# Reading a nanobody interface on a CENP-V/GFA protein

The target is a bacterial CENP-V/GFA domain-containing protein: MLIEGRCHCGNISFSLRWEPDPEEIPARACDCSFCARHGGVWTSCPDGYLRVSVQDAALVSRYAFGTRTAEFHVCARCGVVPLVTSTIDGHGYAVVNVNVFEGVEPARLKHSAASFGEEEADVRLARRQRYWIRHVEFV

The starting nanobody is: EVQLVESGGGVVQPGGSLRLSCAASGFTLGRDFNYWYRQAAGIERELIASILDDGSTHYVDSVKGRFTISRDNSENTMYLQMNSLRAEDTGLYYCAAYYREGSYPELYWGQGTLVTVSS

A model of the two together, with the target as the first chain:
């Protein structure tokens, strides 16, 4: 399954190759203070291939807080947050915001919530290495 | 059928101990990360302990030194030993585990076991 998404103005866009085709796409609402304010809902597939395109890199704000081990890619033009990345031991990992998906039927989304805000930093990084998208390319 | 079943909850006095169990069926706990969460009335469910696939363990500050997570892979069961219990530890305790049903691991939950710490 090929999933495309973009911020509202198109400055930040991506394609996600998810194979085999998922019956349901997990849509995890994050309850951290930043995500609660913008409504971030995240998904990942560890073996997926994510290609990210940026038209104007000067219009991308990379926001980090807390442990500062992850960066939210915020479009400075339209304010939408299409993805979060984490670089661990020189390797890039990502999750993507389901709210920016194009052409995905809402019935495919399985909404849930889970809190990881109290995790120690090393547990958080280990979880990302195992469960986040691990094939990430910025073109 | 994938199931997680907690047991061992009950009423205990402050300073007491309890051991919670989480029995898994339909999948293997030790292949992925396993967790204990708790939920007090009116509060969001909070993570308290993790045991990773390599057996390493991690705790939040509020339980560190008092609680011990462990896993017996031969019994496909995870445990939470709770010592020096306080009134603030009262709540519904959930086990949670990742399990891959398709192309993506999902976090599965038990139904919870109630722990009440009161004099």
């Amino acid at each position: 399954m090929l999933i495309e998404g973009r911020c509202h103005c198109g400055n930040i866009s991506f394609s996600l190759r998810w194979e085999p085709d998922p019956e349901e796409i997990p849509a995890r609402a994050c309850d951290c203070s930043f995500c609660a304010r913008h409504g971030g809902v995240w998904t990942s597939c560890p073996d997926g291939y994510l290609r990210v395109s940026v038209q104007d890199a000067a219009l991308v704000s990379r926001y980090a807080f807390g442990t500062r081990t992850a960066e939210f890619h915020v479009c400075a033009r339209c304010g939408v947050v299409p993805l979060v990345t984490s670089t661990i031991d020189g390797h890039g990992y990502a999750v993507v915001n389901v709210n920016v998906f194009e052409g995905v039927e809402p019935a495919r989304l399985k909404h849930s919530a889970a809190s990881f805000g109290e995790e120690e930093a090393d547990v958080r990084l280990a979880r990302r290495q195992r469960y986040w998208i691990r094939h990430v390319e910025f073109v | 059928e994938v199931q997680l079943v907690e047991s061992g909850g009950g009423v205990v006095q402050p300073g007491g101990s309890l051991r919670l169990s989480c029995a898994a069926s339909g999948f293997t706990l030790g292949r992925d990360f396993n967790y204990w969460y708790r939920q007090a009335a009116g509060i969001e469910r909070e993570l308290i302990a993790s045991i990773l696939d390599d057996g390493s363990t991690h705790y939040v500050d509020s339980v560190k030194g008092r609680f011990t997570i462990s896993r017996d892979n031969s019994e496909n069961t995870m445990y939470l030993q709770m010592n020096s219990l306080r009134a603030e530890d009262t709540g519904l305790y959930y086990c949670a585990a990742y399990y891959r049903e398709g192309s993506y691991p999902e976090l599965y939950w038990g139904q919870g076991t109630l722990v009440t710490v009161s004099s």

The site includes a target helix bearing V123, R127, R130 and Y131, a loop with F116 and several glutamates, and a proline-rich surface around P20, P26 and P46. Each chain is numbered sequentially, without an antibody numbering scheme. All structures and binding changes here are computed predictions, not observations.

Each step alters the running best, initially the starting nanobody.

## CDR1 and its partners

What happens with R31E, a charge reversal in CDR1?

Prediction: It is expected to hurt. Binder R31 hydrogen-bonds to target R130 through its backbone, and the variant has no reliable bound position. Glutamate has the same backbone, so that contact does not explain the result.

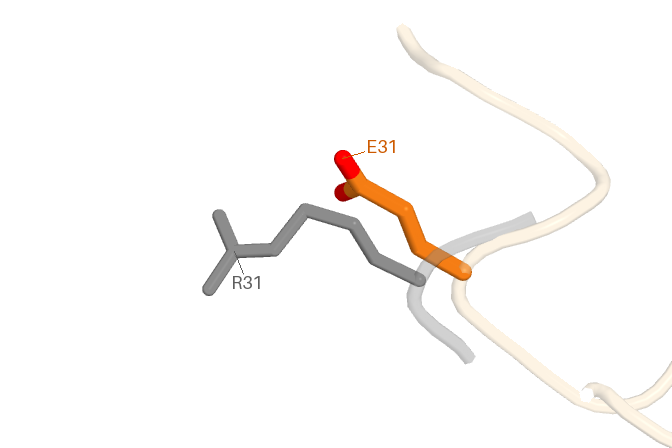
R31E is shown with the old side chain gray and the new one orange; target residues, blue in other views, are too distant to be drawn. Dashes in these pictures mark polar contacts in a single prediction; the text counts only contacts that most of the models share.

How does D32P + Y59W + S103D + E106A, spanning all three CDRs, fare?

Prediction: The set is expected to hurt. Binder D32 forms a salt bridge with target R130 and a hydrogen bond with target Y131, while Y59 only grazes target E120. Binder S103 hydrogen-bonds to target W18, and E106 pairs with target K110. The variant cannot be placed with confidence. Removing two salt bridges is a plausible cost, though no replacement is isolated.

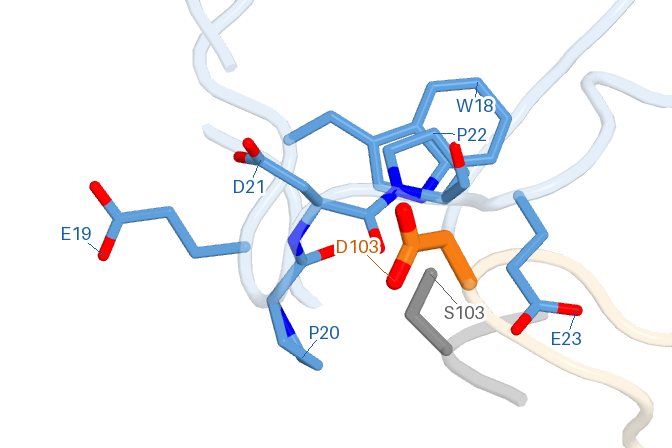
S103D is overlaid on the earlier pose, near target W18, E19, P20 and D21.

What about two positive side chains in CDR1, D32K + Y35R?

Prediction: This pair is expected to hurt, and no dependable complex emerges. Lysine would face target R130 with a like charge, while arginine replaces a ring resting on target F116. Either could be responsible.

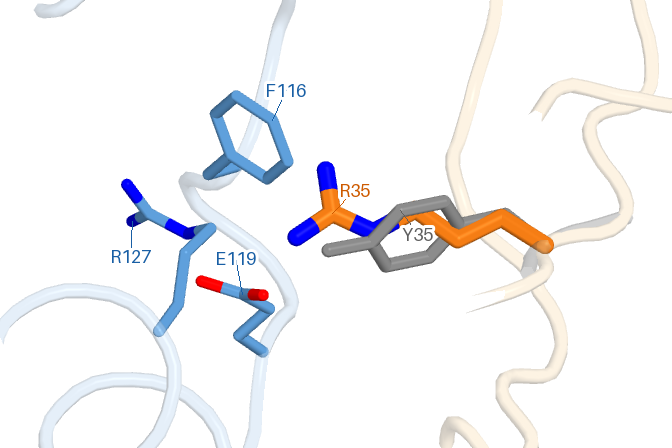
Y35R is overlaid on the earlier pose, beside target F116, E119 and R127.

## CDR3 against target P46 and Y131

What does Y98N + P105I do in CDR3?

Prediction: Together they are expected to hurt. Binder Y98 lies against target R127 and Y131, and P105 against target P46 and Y131. The new arrangement is uncertain. Small, polar asparagine may be a poor substitute for a ring, or isoleucine may crowd its neighbors.

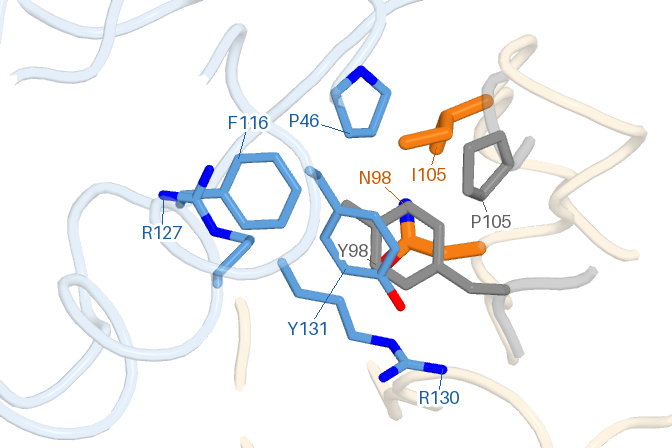
Y98N + P105I is shown with target P46, F116, R127 and Y131.

How does Y98F + R100Y compare?

Prediction: The pair is expected to help. Binder F98 retains the contacts with target R127 and Y131 and adds target F116. Position 100 trades a salt bridge with target D47 for packing against target P46. Aromatic rings often sit well on proline, which may contribute, but the two effects cannot be separated. Both replacements enter the running best.

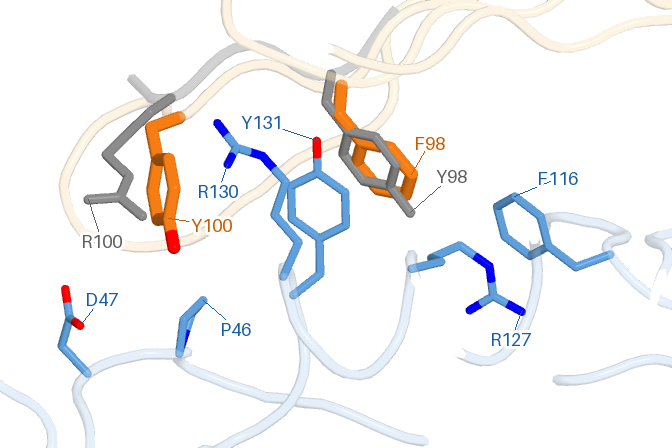
Y98F + R100Y is shown among target P46, D47, F116, R127 and Y131.

What follows from placing a charge in this loop with P105E?

Prediction: Glutamate is expected to hurt. It keeps contact with target Y131 and hydrogen-bonds to target S44, while binder L107 reaches target F116. However, proline's packing on target P46 and its backbone hydrogen bond to target R28 disappear. A charged group seems ill suited to this largely nonpolar spot.

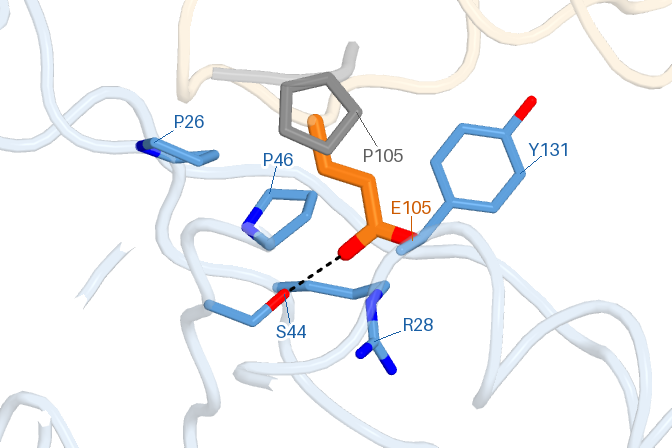
P105E is shown with target R28, S44, P46 and Y131.

And P105V, at the same position?

Prediction: Valine is expected to help greatly, and it joins the running best. Small and nonpolar, it preserves proline's contacts with target R28, P46 and Y131. Elsewhere, binder L107 meets target F116 and binder W109 hydrogen-bonds to the backbone of target A113, although Y104 leaves target W18. The local contacts do not explain so large a gain; perhaps removing proline's ring lets the loop settle more comfortably.

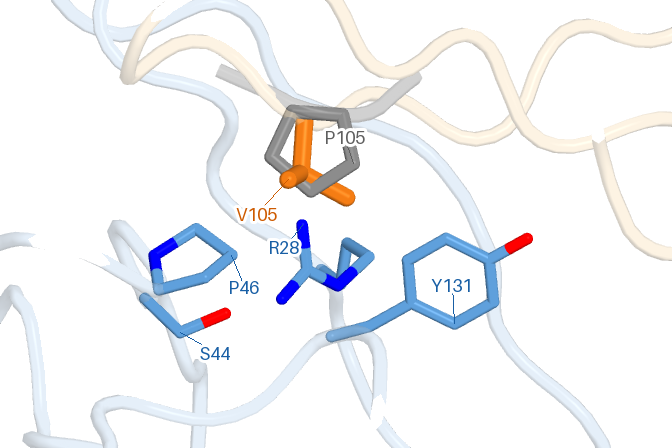
P105V is shown beside target R28, S44, P46 and Y131.

## Around the target helix

Does lengthening a CDR1 acid with D32E matter?

Prediction: It is expected to make little difference, so the running best keeps D32. Glutamate retains the salt bridge to target R130 and the hydrogen bond to target Y131, but no longer packs on that ring. Binder S103 and Y104 gain contacts with target P20 and E24, respectively. Either acid appears to serve here.

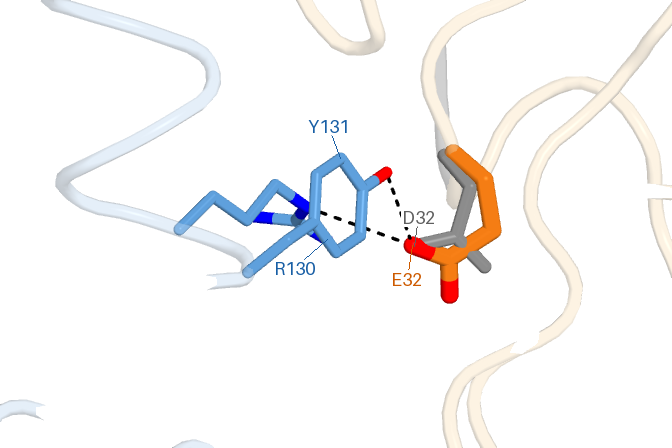
D32E is shown with target R130 and Y131.

What comes of R31D + D32E + F98Y + E101D?

Prediction: This combination is expected to help, and all four replacements are carried forward. Binder D31 keeps the backbone bond to target R130, while E32 hydrogen-bonds to target Y131 but lacks the salt bridge. Binder Y98 touches the same residues as F98, and position 101 still has no lasting contact.

Elsewhere, binder Y100 shifts its packing from target Y131 to D47, and binder S103 gains packing and a hydrogen bond at target P20. Binder Y37 loses packing on target S115, and W109 its bond to target A113. These mixed changes single out no cause.

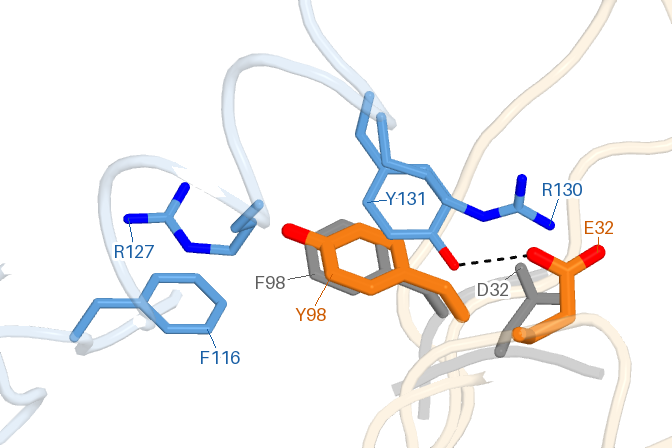
F98Y and D32E are shown with target F116, R127, R130 and Y131.

What if the ring at 98 becomes a short branched chain, Y98V?

Prediction: This is expected to hurt badly. Tyrosine spans target F116, R127 and Y131, whereas valine reaches only Y131. New hydrogen bonds from binder Y35 and L47 to target E119 and E118 apparently cannot compensate. A broad ring seems necessary to bridge the target's loop and helix.

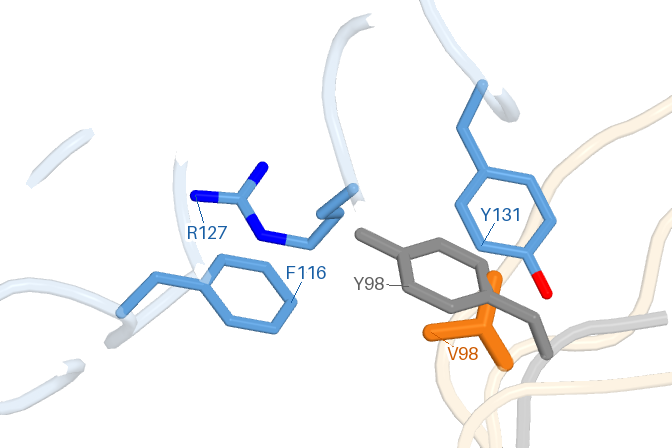
Y98V is shown with target F116, R127 and Y131.

## The CDR3 tip and the wider binding face

How does adding a side chain with G102I turn out?

Prediction: It is expected to hurt severely. Binder G102 only brushes target E19 and P20, yet with isoleucine no trustworthy pose is found. Glycine may permit a turn, or a close approach, that a bulky branched residue cannot.

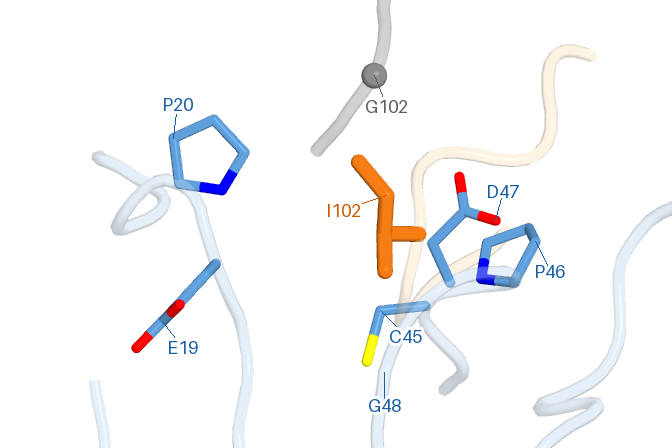
G102I is overlaid on the earlier pose, near target E19, P20, P46 and D47.

What is the effect of D31P + Y35R + Y98Q + G102H?

Prediction: The four are expected to hurt greatly, leaving the binder's placement unresolved. The rings at binder 35 and 98, both touching target F116, are removed. Proline also restricts a backbone that bonds to target R130, and histidine adds bulk at 102. The damage may well be shared.

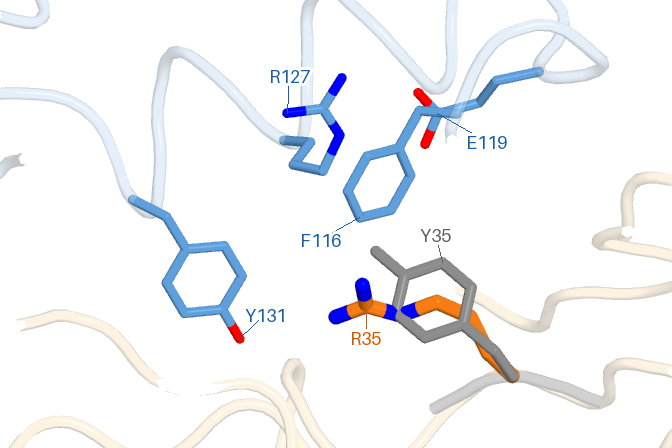
Y35R is overlaid on the earlier pose, with target F116, E119, R127 and Y131.

Where does F33Y + H58F + Y104D + V105H lead?

Prediction: It is expected to hurt a great deal, and the new contacts cannot be read reliably. Beforehand, binder F33 lies along the target helix, H58 touches target V123, and Y104 rests on target E24 and P26. Aspartate might repel target E24, and histidine might overfill valine's space, but neither is tested alone.

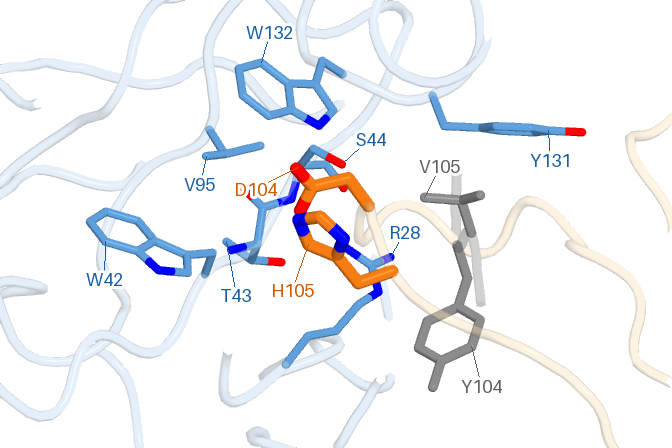
V105H and Y104D are overlaid on the earlier pose, near target R28, W42, S44 and Y131.

What happens with the nonpolar pair Y98F + Y100L?

Prediction: These replacements are expected to hurt substantially. The binder shifts, and neither position keeps a steady contact. Gone are Y98's packing, Y100's contacts with target P46 and D47, and hydrogen bonds from binder S103 to target W18 and P20. Since F98 belonged to an earlier running best, leucine is the likelier cause, although the surrounding sequence differs.

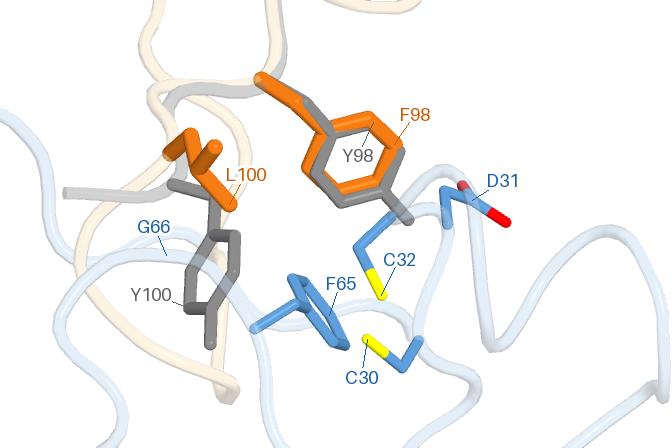
Y98F + Y100L is shown with the old binder overlaid on the new pose, near target C30, D31, C32 and F65.

How does a long, flexible side chain fare in G102M?

Prediction: Methionine is expected to hurt. It packs on target P20, and neighboring binder residues gain some contacts. However, binder S103 loses its backbone bond to target W18, Y100 its packing on target D47, and D53 its packing on target R130. Being unbranched may make methionine less disruptive than isoleucine, but glycine stays.

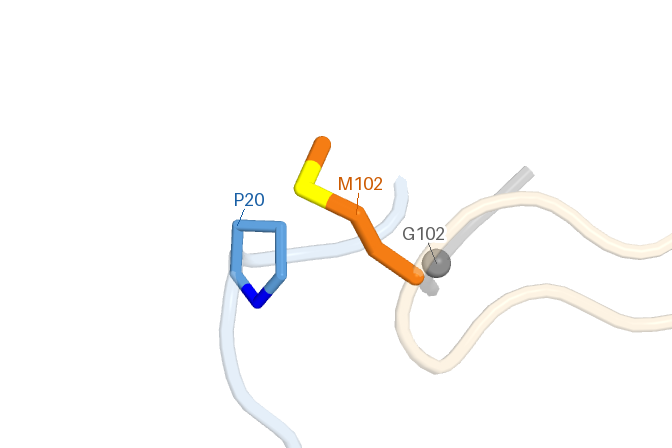
G102M is shown beside target P20.

## The whole interface

The overall best carries R31D + D32E + R100Y + E101D + P105V. Relative to the start, this set is expected to help greatly, and its interface is modelled with confidence.

Its sequence is: EVQLVESGGGVVQPGGSLRLSCAASGFTLGDEFNYWYRQAAGIERELIASILDDGSTHYVDSVKGRFTISRDNSENTMYLQMNSLRAEDTGLYYCAAYYYDGSYVELYWGQGTLVTVSS

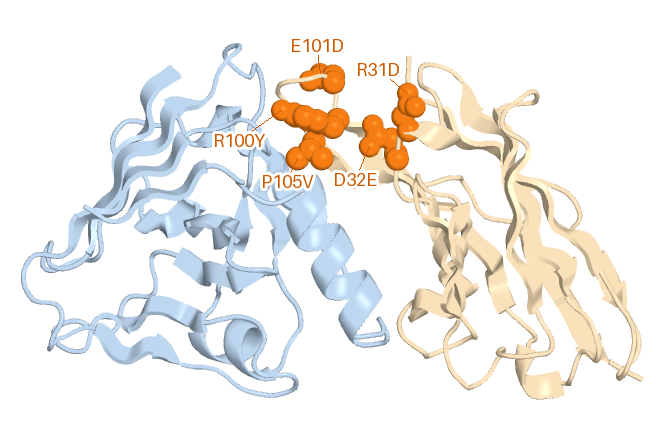
The final complex shows the target in pale blue and the binder in pale orange, with side chains that differ from the start as orange spheres.

The predictions favor a binder with an aromatic ring at 98 spanning target F116, R127 and Y131, tyrosine at 100 beside target P46 and D47, compact valine at 105, and glycine at 102. Either acid suits position 32, near target R130 and Y131. Binder F33, Y35, S103 and Y104 also carry contacts, though they change only in combinations, and the unaltered D53 and K64 supply salt bridges.

The predictions disfavor shrinking 98, placing glutamate at 105 and adding bulk at 102. They also disfavor combinations that replace contacting rings with charged or polar side chains.